Designing a minibinder for a Zooshikella anti-sigma factor antagonist

The target is an anti-sigma factor antagonist from Zooshikella, or possibly one domain of it. Its site is mostly helical and mixes nonpolar side chains with polar and charged ones. The binder has 65 residues in three helices. All structures and binding effects here come from computation, not measurement.

Target sequence: MFIEGNFPSSLCITYKFNDQDVIAFKSDLDIKTVQAAHPLIERVIEEADSNVLVDMSAVNFIDSSGITALLYLYKRLIKANRTLSLIGVKEQPLHLLHLFGVNQVLTFYDSLDTCIQALSSPVNQV

Starting binder: MSRAERRRQAVELFFRYFRAARRAIRNGDEREIRRISRLVIALLREPDPVLDEVILEAGELVERE

A model of the two together, with the target as the first chain:
């Protein structure tokens, strides 16, 4: 179960999970969704100091504005020594993000459960 | 060079990169996508507040076309 953030939206929500900030996109990650998510993304960057998880399990399509939104979030977080991880990336978004080499700078997890298990293991902590 | 001029040049740089990547995706040219994105990723890792400001803008400009 997740709890909606301060910006309830049909396109994206945020919540806290295991002391991490989660941004969950509920639709295609295109210019419409990116524009709707701008205030939410800025709030997560400016009002929290934890690492960020982006849940993409409901995302079936991403375009160049979606990619730039993820890269923007990454850039803002590394300035604050915070990490960005992607959850549930599949099909078209997986192929395109792999082509852009995003998997070389971000960690991908199949699910929130897999992510939590990895973060809890001493072997995987770096 | 003024900050405004540096900003305009950075927007044009990322606009060209993302537009070329969009074209390469349309054409199925995966080698070209990889070449462009390696340069973009390298630029993103550099601490540069001007680049921070323009990444999102350039992506949105590409999609408006």
């Amino acid at each position: 179960m997740f709890i909606e953030g301060n910006f309830p939206s049909s396109l994206c929500i945020t919540y806290k999970f295991n002391d991490q900030d989660v941004i969950a996109f509920k639709s295609d990650l295109d210019i419409k969704t990116v524009q709707a998510a701008h205030p939410l993304i800025e709030r997560v960057i400016e009002e929290a100091d934890s690492n960020v998880l982006v849940d993409m399990s409901a995302v079936n399509f991403i375009d160049s504005s979606g990619i730039t939104a993820l890269l923007y979030l990454y850039k803002r977080l590394i300035k604050a020594n915070r990490t960005l991880s992607l959850i549930g990336v599949k099909e078209q978004p997986l192929h395109l993000l792999h082509l852009f080499g995003v998997n070389q700078v971000l960690t991908f997890y199949d699910s929130l459960d897999t992510c939590i298990q990895a973060l809890s293991s001493p072997v995987n902590q770096v | 060079m003024s900050r405004a001029e540096r900003r305009r040049q950075a927007v044009e740089l990322f606009f060209r990169y993302f537009r070329a990547a969009r074209r390469a995706i349309r054409n199925g040219d995966e080698r070209e996508i990889r070449r462009i994105s390696r340069l973009v990723i390298a630029l993103l890792r550099e601490p540069d507040p001007v680049l921070d400001e323009v990444i999102l803008e350039a992506g949105e400009l590409v999609e408006r076309e």

Edits are always to the binder. Each candidate is compared with the reference, the best design so far, which is initially the starting binder.

1. Binder E46 hydrogen-bonds through its backbone to target K75, E63 contacts target I31, S64 and S65 near the like-charged D63, and R64 grazes target I31 and Q35. True or false: E46→Q, E63→T and R64→L together cost some binding. Prediction: True, binding is lost. The candidate cannot be placed confidently, and no single edit can be blamed.

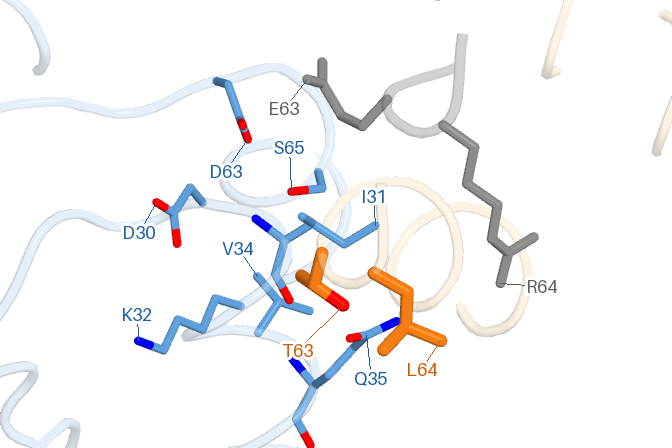
E63→T and R64→L on the reference pose near target I31, Q35 and S65, with old side chains gray, new ones orange and target residues blue. The close-ups each come from a single predicted structure, whose polar contacts are dashed; the text counts only contacts that most of the models share.

2. Binder G59 scarcely reaches target T68. Is G59→S enhancing, neutral or detrimental for affinity? Prediction: Neutral. Serine packs against T68 and hydrogen-bonds to it, but binder E63 stops packing against target S65, which may offset the gain.

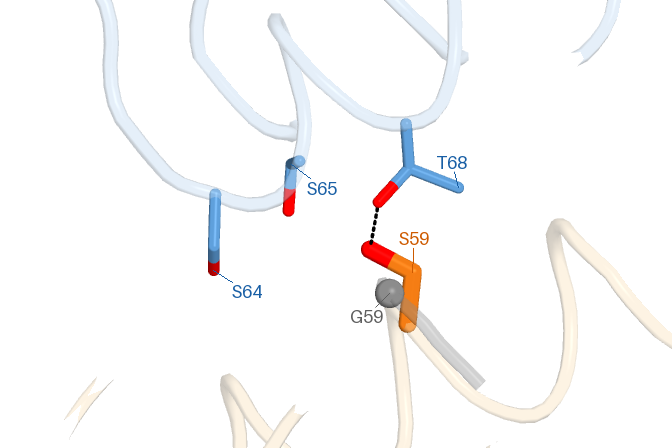
G59→S beside target S64, S65 and T68.

3. Binder R45 brushes target Y74, K75, Q104 and V105. What would you expect from R45→E? Prediction: Roughly unchanged binding. Glutamate only skims Y74 and K75, while binder I55 gains contact with target T68. Charge probably matters little at so loose a contact.

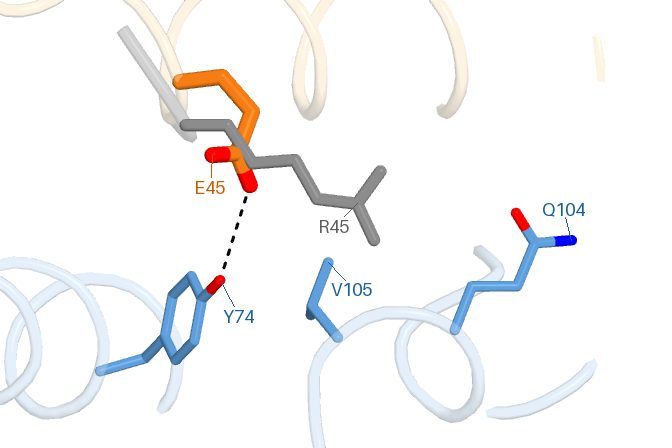
R45→E near target Y74, Q104 and V105.

4. Binder V40 grazes target L71, I55 rests against target K75, and G59 is just within reach of target T68. Does combining V40→M, I55→L and G59→S reduce affinity? Prediction: Yes, and no reliable pose emerges. Since G59→S is neutral alone, the reshaped nonpolar side chains at 40 and 55 are the likelier cause.

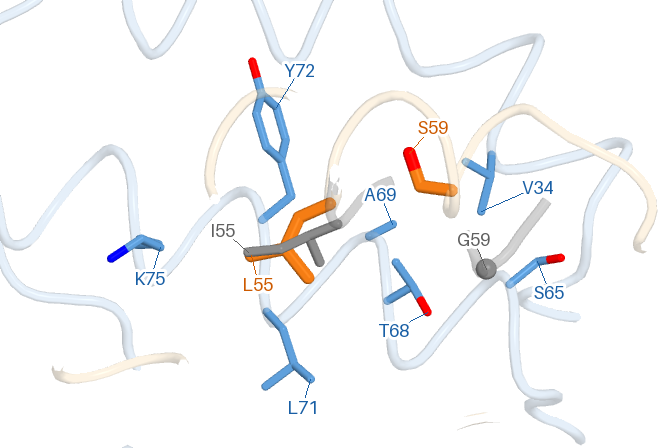
I55→L and G59→S near target T68, Y72 and K75.

5. Binder D52 forms salt bridges with target K75 and K79. True or false: D52→H costs some binding. Prediction: True, and the loss is large. The binding mode becomes uncertain. Histidine gives up the negative charge, and its bulky ring may fit poorly beside the lysines.

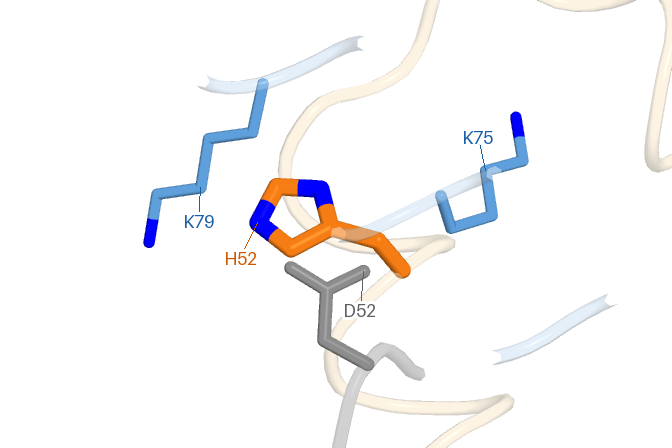
D52→H beside target K75 and K79.

6. Binder R34 lies against target L99. How would you classify R34→L: enhancing, neutral or detrimental? Prediction: Detrimental, with no dependable pose. Leucine might seem a natural partner for L99, so the contacts leave this result unexplained.

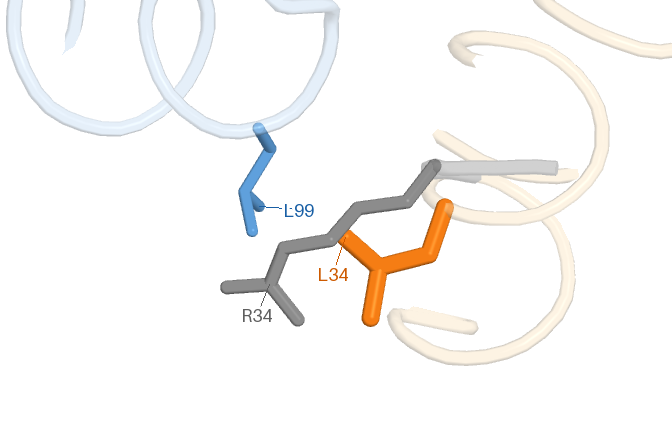
R34→L beside target L99.

7. Binder E46 makes its backbone bond to target K75, E60 skims target I31, V34 and Q35, and E63 hydrogen-bonds to target S64. What should follow from E46→R, E60→R and E63→P? Prediction: Much weaker binding, with no settled placement. Proline may disturb the end of the third helix, and the arginines reverse charges, but these effects cannot be separated.

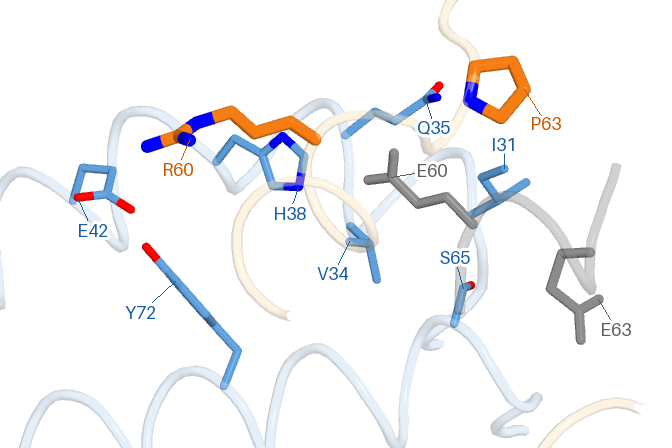
E63→P and E60→R on the reference pose near target I31, Q35, H38 and S65.

8. Binder S37 packs against target F100 and hydrogen-bonds to its backbone, while E46 bonds to target K75 and E60 lightly touches the target around I31. Do S37→E, E46→Q and E60→Q together reduce affinity? Prediction: Yes, sharply, and the pose is unresolved. A longer, charged side chain may be unwelcome beside F100, though S37→E is not tested alone.

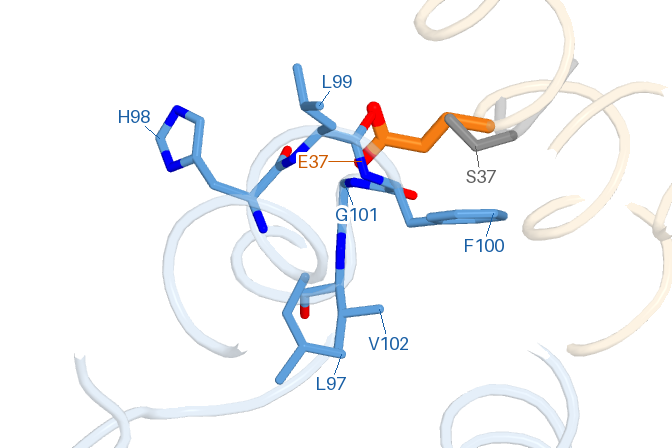
S37→E on the reference pose near target L99, F100 and G101.

9. Binder R45 sits loosely by target Y74, K75, Q104 and V105. True or false: R45→L costs some binding. Prediction: False; binding is retained. Leucine grazes target Y74 and I78, and binder L44 gains packing against Y74. Position 45 appears tolerant, accepting positive, negative and nonpolar side chains.

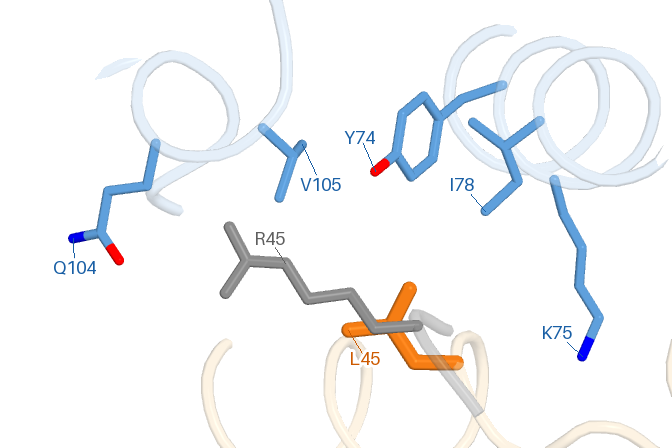
R45→L near target Y74, K75 and I78.

10. Binder E60 has only glancing contact with target I31, V34 and Q35. Would E60→M be enhancing, neutral or detrimental? Prediction: Neutral. Methionine finds no lasting partner. Elsewhere, binder F14, I25 and I36 gain packing, while S37 and L44 lose hydrogen bonds and L56 leaves target H38. These shifts may cancel.

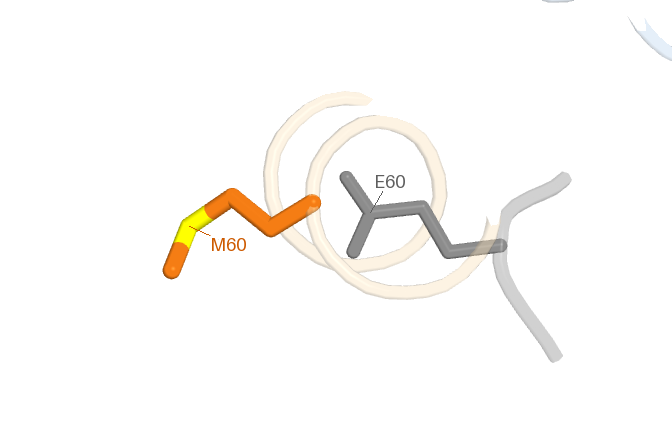
E60→M with the old binder laid onto the new pose and no target residue close enough to draw.

11. Binder E46 and I55 both contact target K75, and E63 meets target I31, S64 and S65. What would you expect from E46→Y, I55→P and E63→N? Prediction: Weaker binding, without a trustworthy pose. Proline inside the third helix could break its backbone hydrogen bonding, although the other edits may contribute.

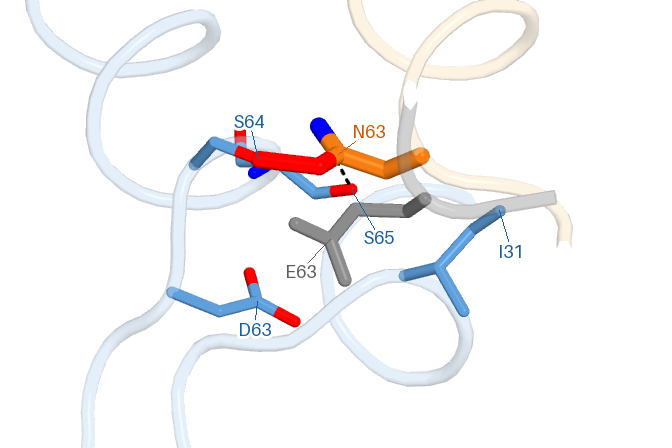
E63→N near target I31, D63, S64 and S65.

12. Binder E30 hydrogen-bonds to target H95 and packs against L99, V40 brushes target L71, and E63 bonds to target S64. Does the set E30→S, V40→P and E63→Q reduce affinity? Prediction: Yes, greatly, and the complex is poorly defined. Serine may be too short to reach H95, and proline may kink the second helix; neither is isolated.

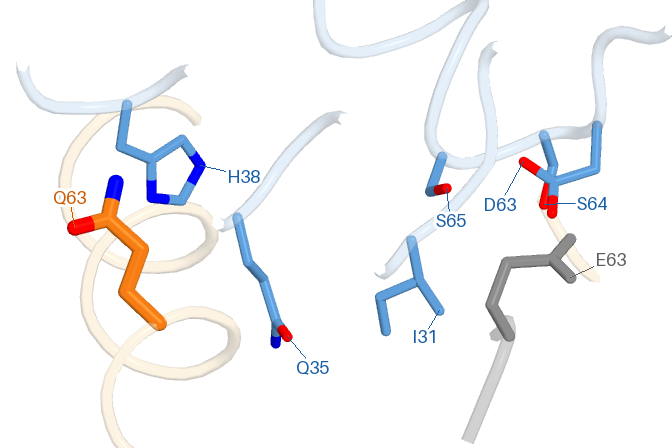
E63→Q on the reference pose near target I31, D63, S64 and S65.

13. Binder A21, in the first helix, touches target F100. True or false: A21→L costs some binding. Prediction: False; it gains a great deal and becomes the reference. Leucine keeps F100 and also reaches target S64 and I67, while binder L51 gains contact with target K75. The larger side chain probably fills nonpolar space that alanine leaves empty.

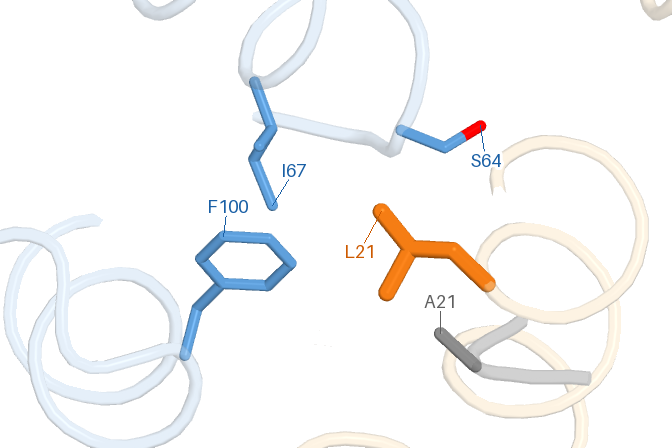
A21→L among target S64, I67 and F100.

14. Binder F18 packs against target T68, L21 against target S64, I67 and F100, and R22 just reaches S64. Taken together, are F18→N, L21→F and R22→N enhancing, neutral or detrimental? Prediction: Strongly detrimental, with no convincing pose. Asparagine removes the aromatic surface at 18, and phenylalanine may overfill the space at 21, but either explanation is tentative.

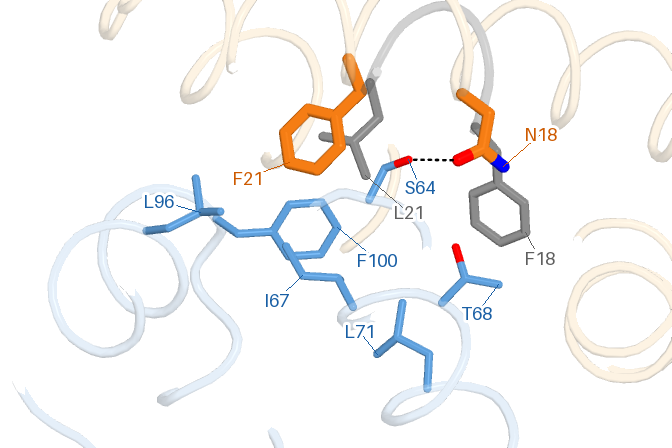
L21→F and F18→N near target I67, T68, L71 and F100.

15. Binder D52, near the start of the third helix, now packs against target K75 and R76 and forms salt bridges with K75 and K79. What would you expect from D52→P? Prediction: Stronger binding, and this candidate becomes the reference. Proline packs against target Y72, K75 and R76. The backbone of binder P49 bonds to target K79, and binder F18 and R22 gain target L71 and S64, respectively. The salt bridges are dispensable here, so histidine's earlier loss may reflect shape, though that reference lacked L21. Compact proline often suits a helix's first turn.

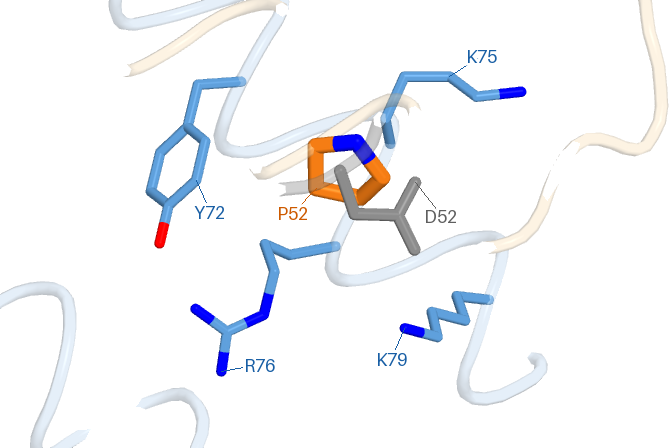
D52→P beside target Y72, K75, R76 and K79.

16. Binder S2 has no steady target partner, S37 packs against target F100 and bonds to its backbone, and E46 now only grazes target K75. Do S2→T, S37→G and E46→Q together reduce affinity? Prediction: No, they raise it, and all are carried into the new reference. T2 stays out of contact, G37 hardly touches F100, and the Q46 backbone bonds to K75. Binder I41 gains F100 as R34 loses target L99. Glycine may let the helix settle closer, but credit belongs to the set; E46→Q also appears in losing candidates.

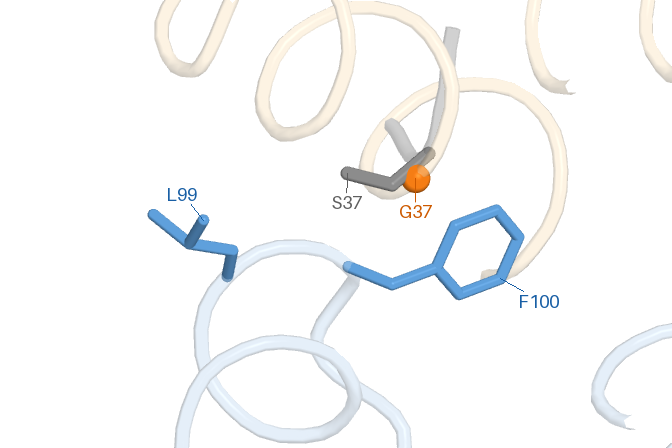
S37→G beside target L99 and F100.

17. Binder L44 packs against target L71 and K75, and its backbone bonds to K75. True or false: L44→K costs some binding. Prediction: True, and heavily; no clear pose remains, and the reference stands. Lysine probably forces a charge against nonpolar L71 while repelling K75.

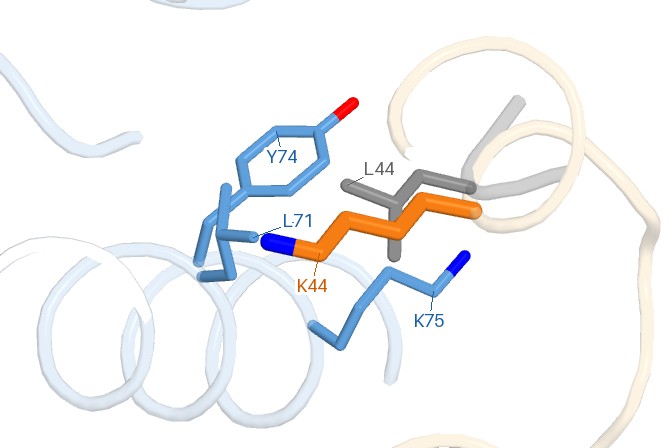
L44→K on the reference pose near target L71, Y74 and K75.

The best design is candidate 16, carrying S2→T, A21→L, S37→G, E46→Q and D52→P. It is predicted to bind far better than the start, with a confidently modelled interface.

Final binder: MTRAERRRQAVELFFRYFRALRRAIRNGDEREIRRIGRLVIALLRQPDPVLPEVILEAGELVERE

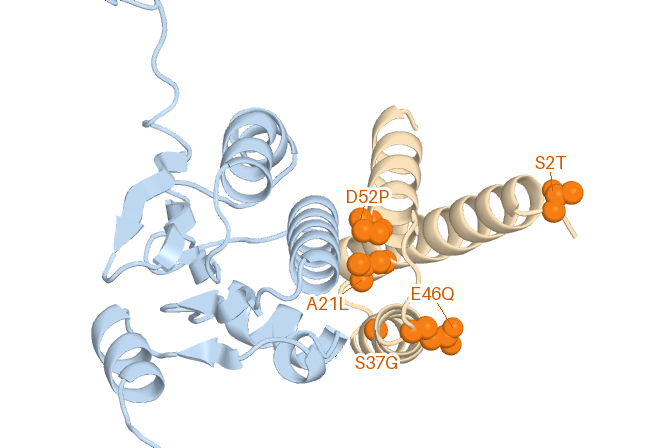
The final complex, with the target pale blue, the binder pale orange and side chains that differ from the start as orange spheres.

The predictions favor nonpolar coverage of target I67, L71, L96, L99 and F100. Leucines at binder positions 21 and 44 have the clearest support, with F18, I25, I33, V40 and I41 packing around them. A small residue at binder 37 appears to suit target F100, though that evidence comes from combined edits.

Around target Y72, K75 and K79, the predictions favor compact proline at binder 52, packing from L51, I55 and L56, and backbone hydrogen bonds from L44, Q46 and P49. Binder E30 and E63 supply hydrogen bonds to target H95 and S65, although neither is edited alone. Binder positions 45, 59 and 60 tolerate the single edits tried on the starting design.

The predictions disfavor lysine at binder 44, histidine at 52 and leucine at 34, and, less conclusively, proline deeper in a helix, at 40, 55 or 63.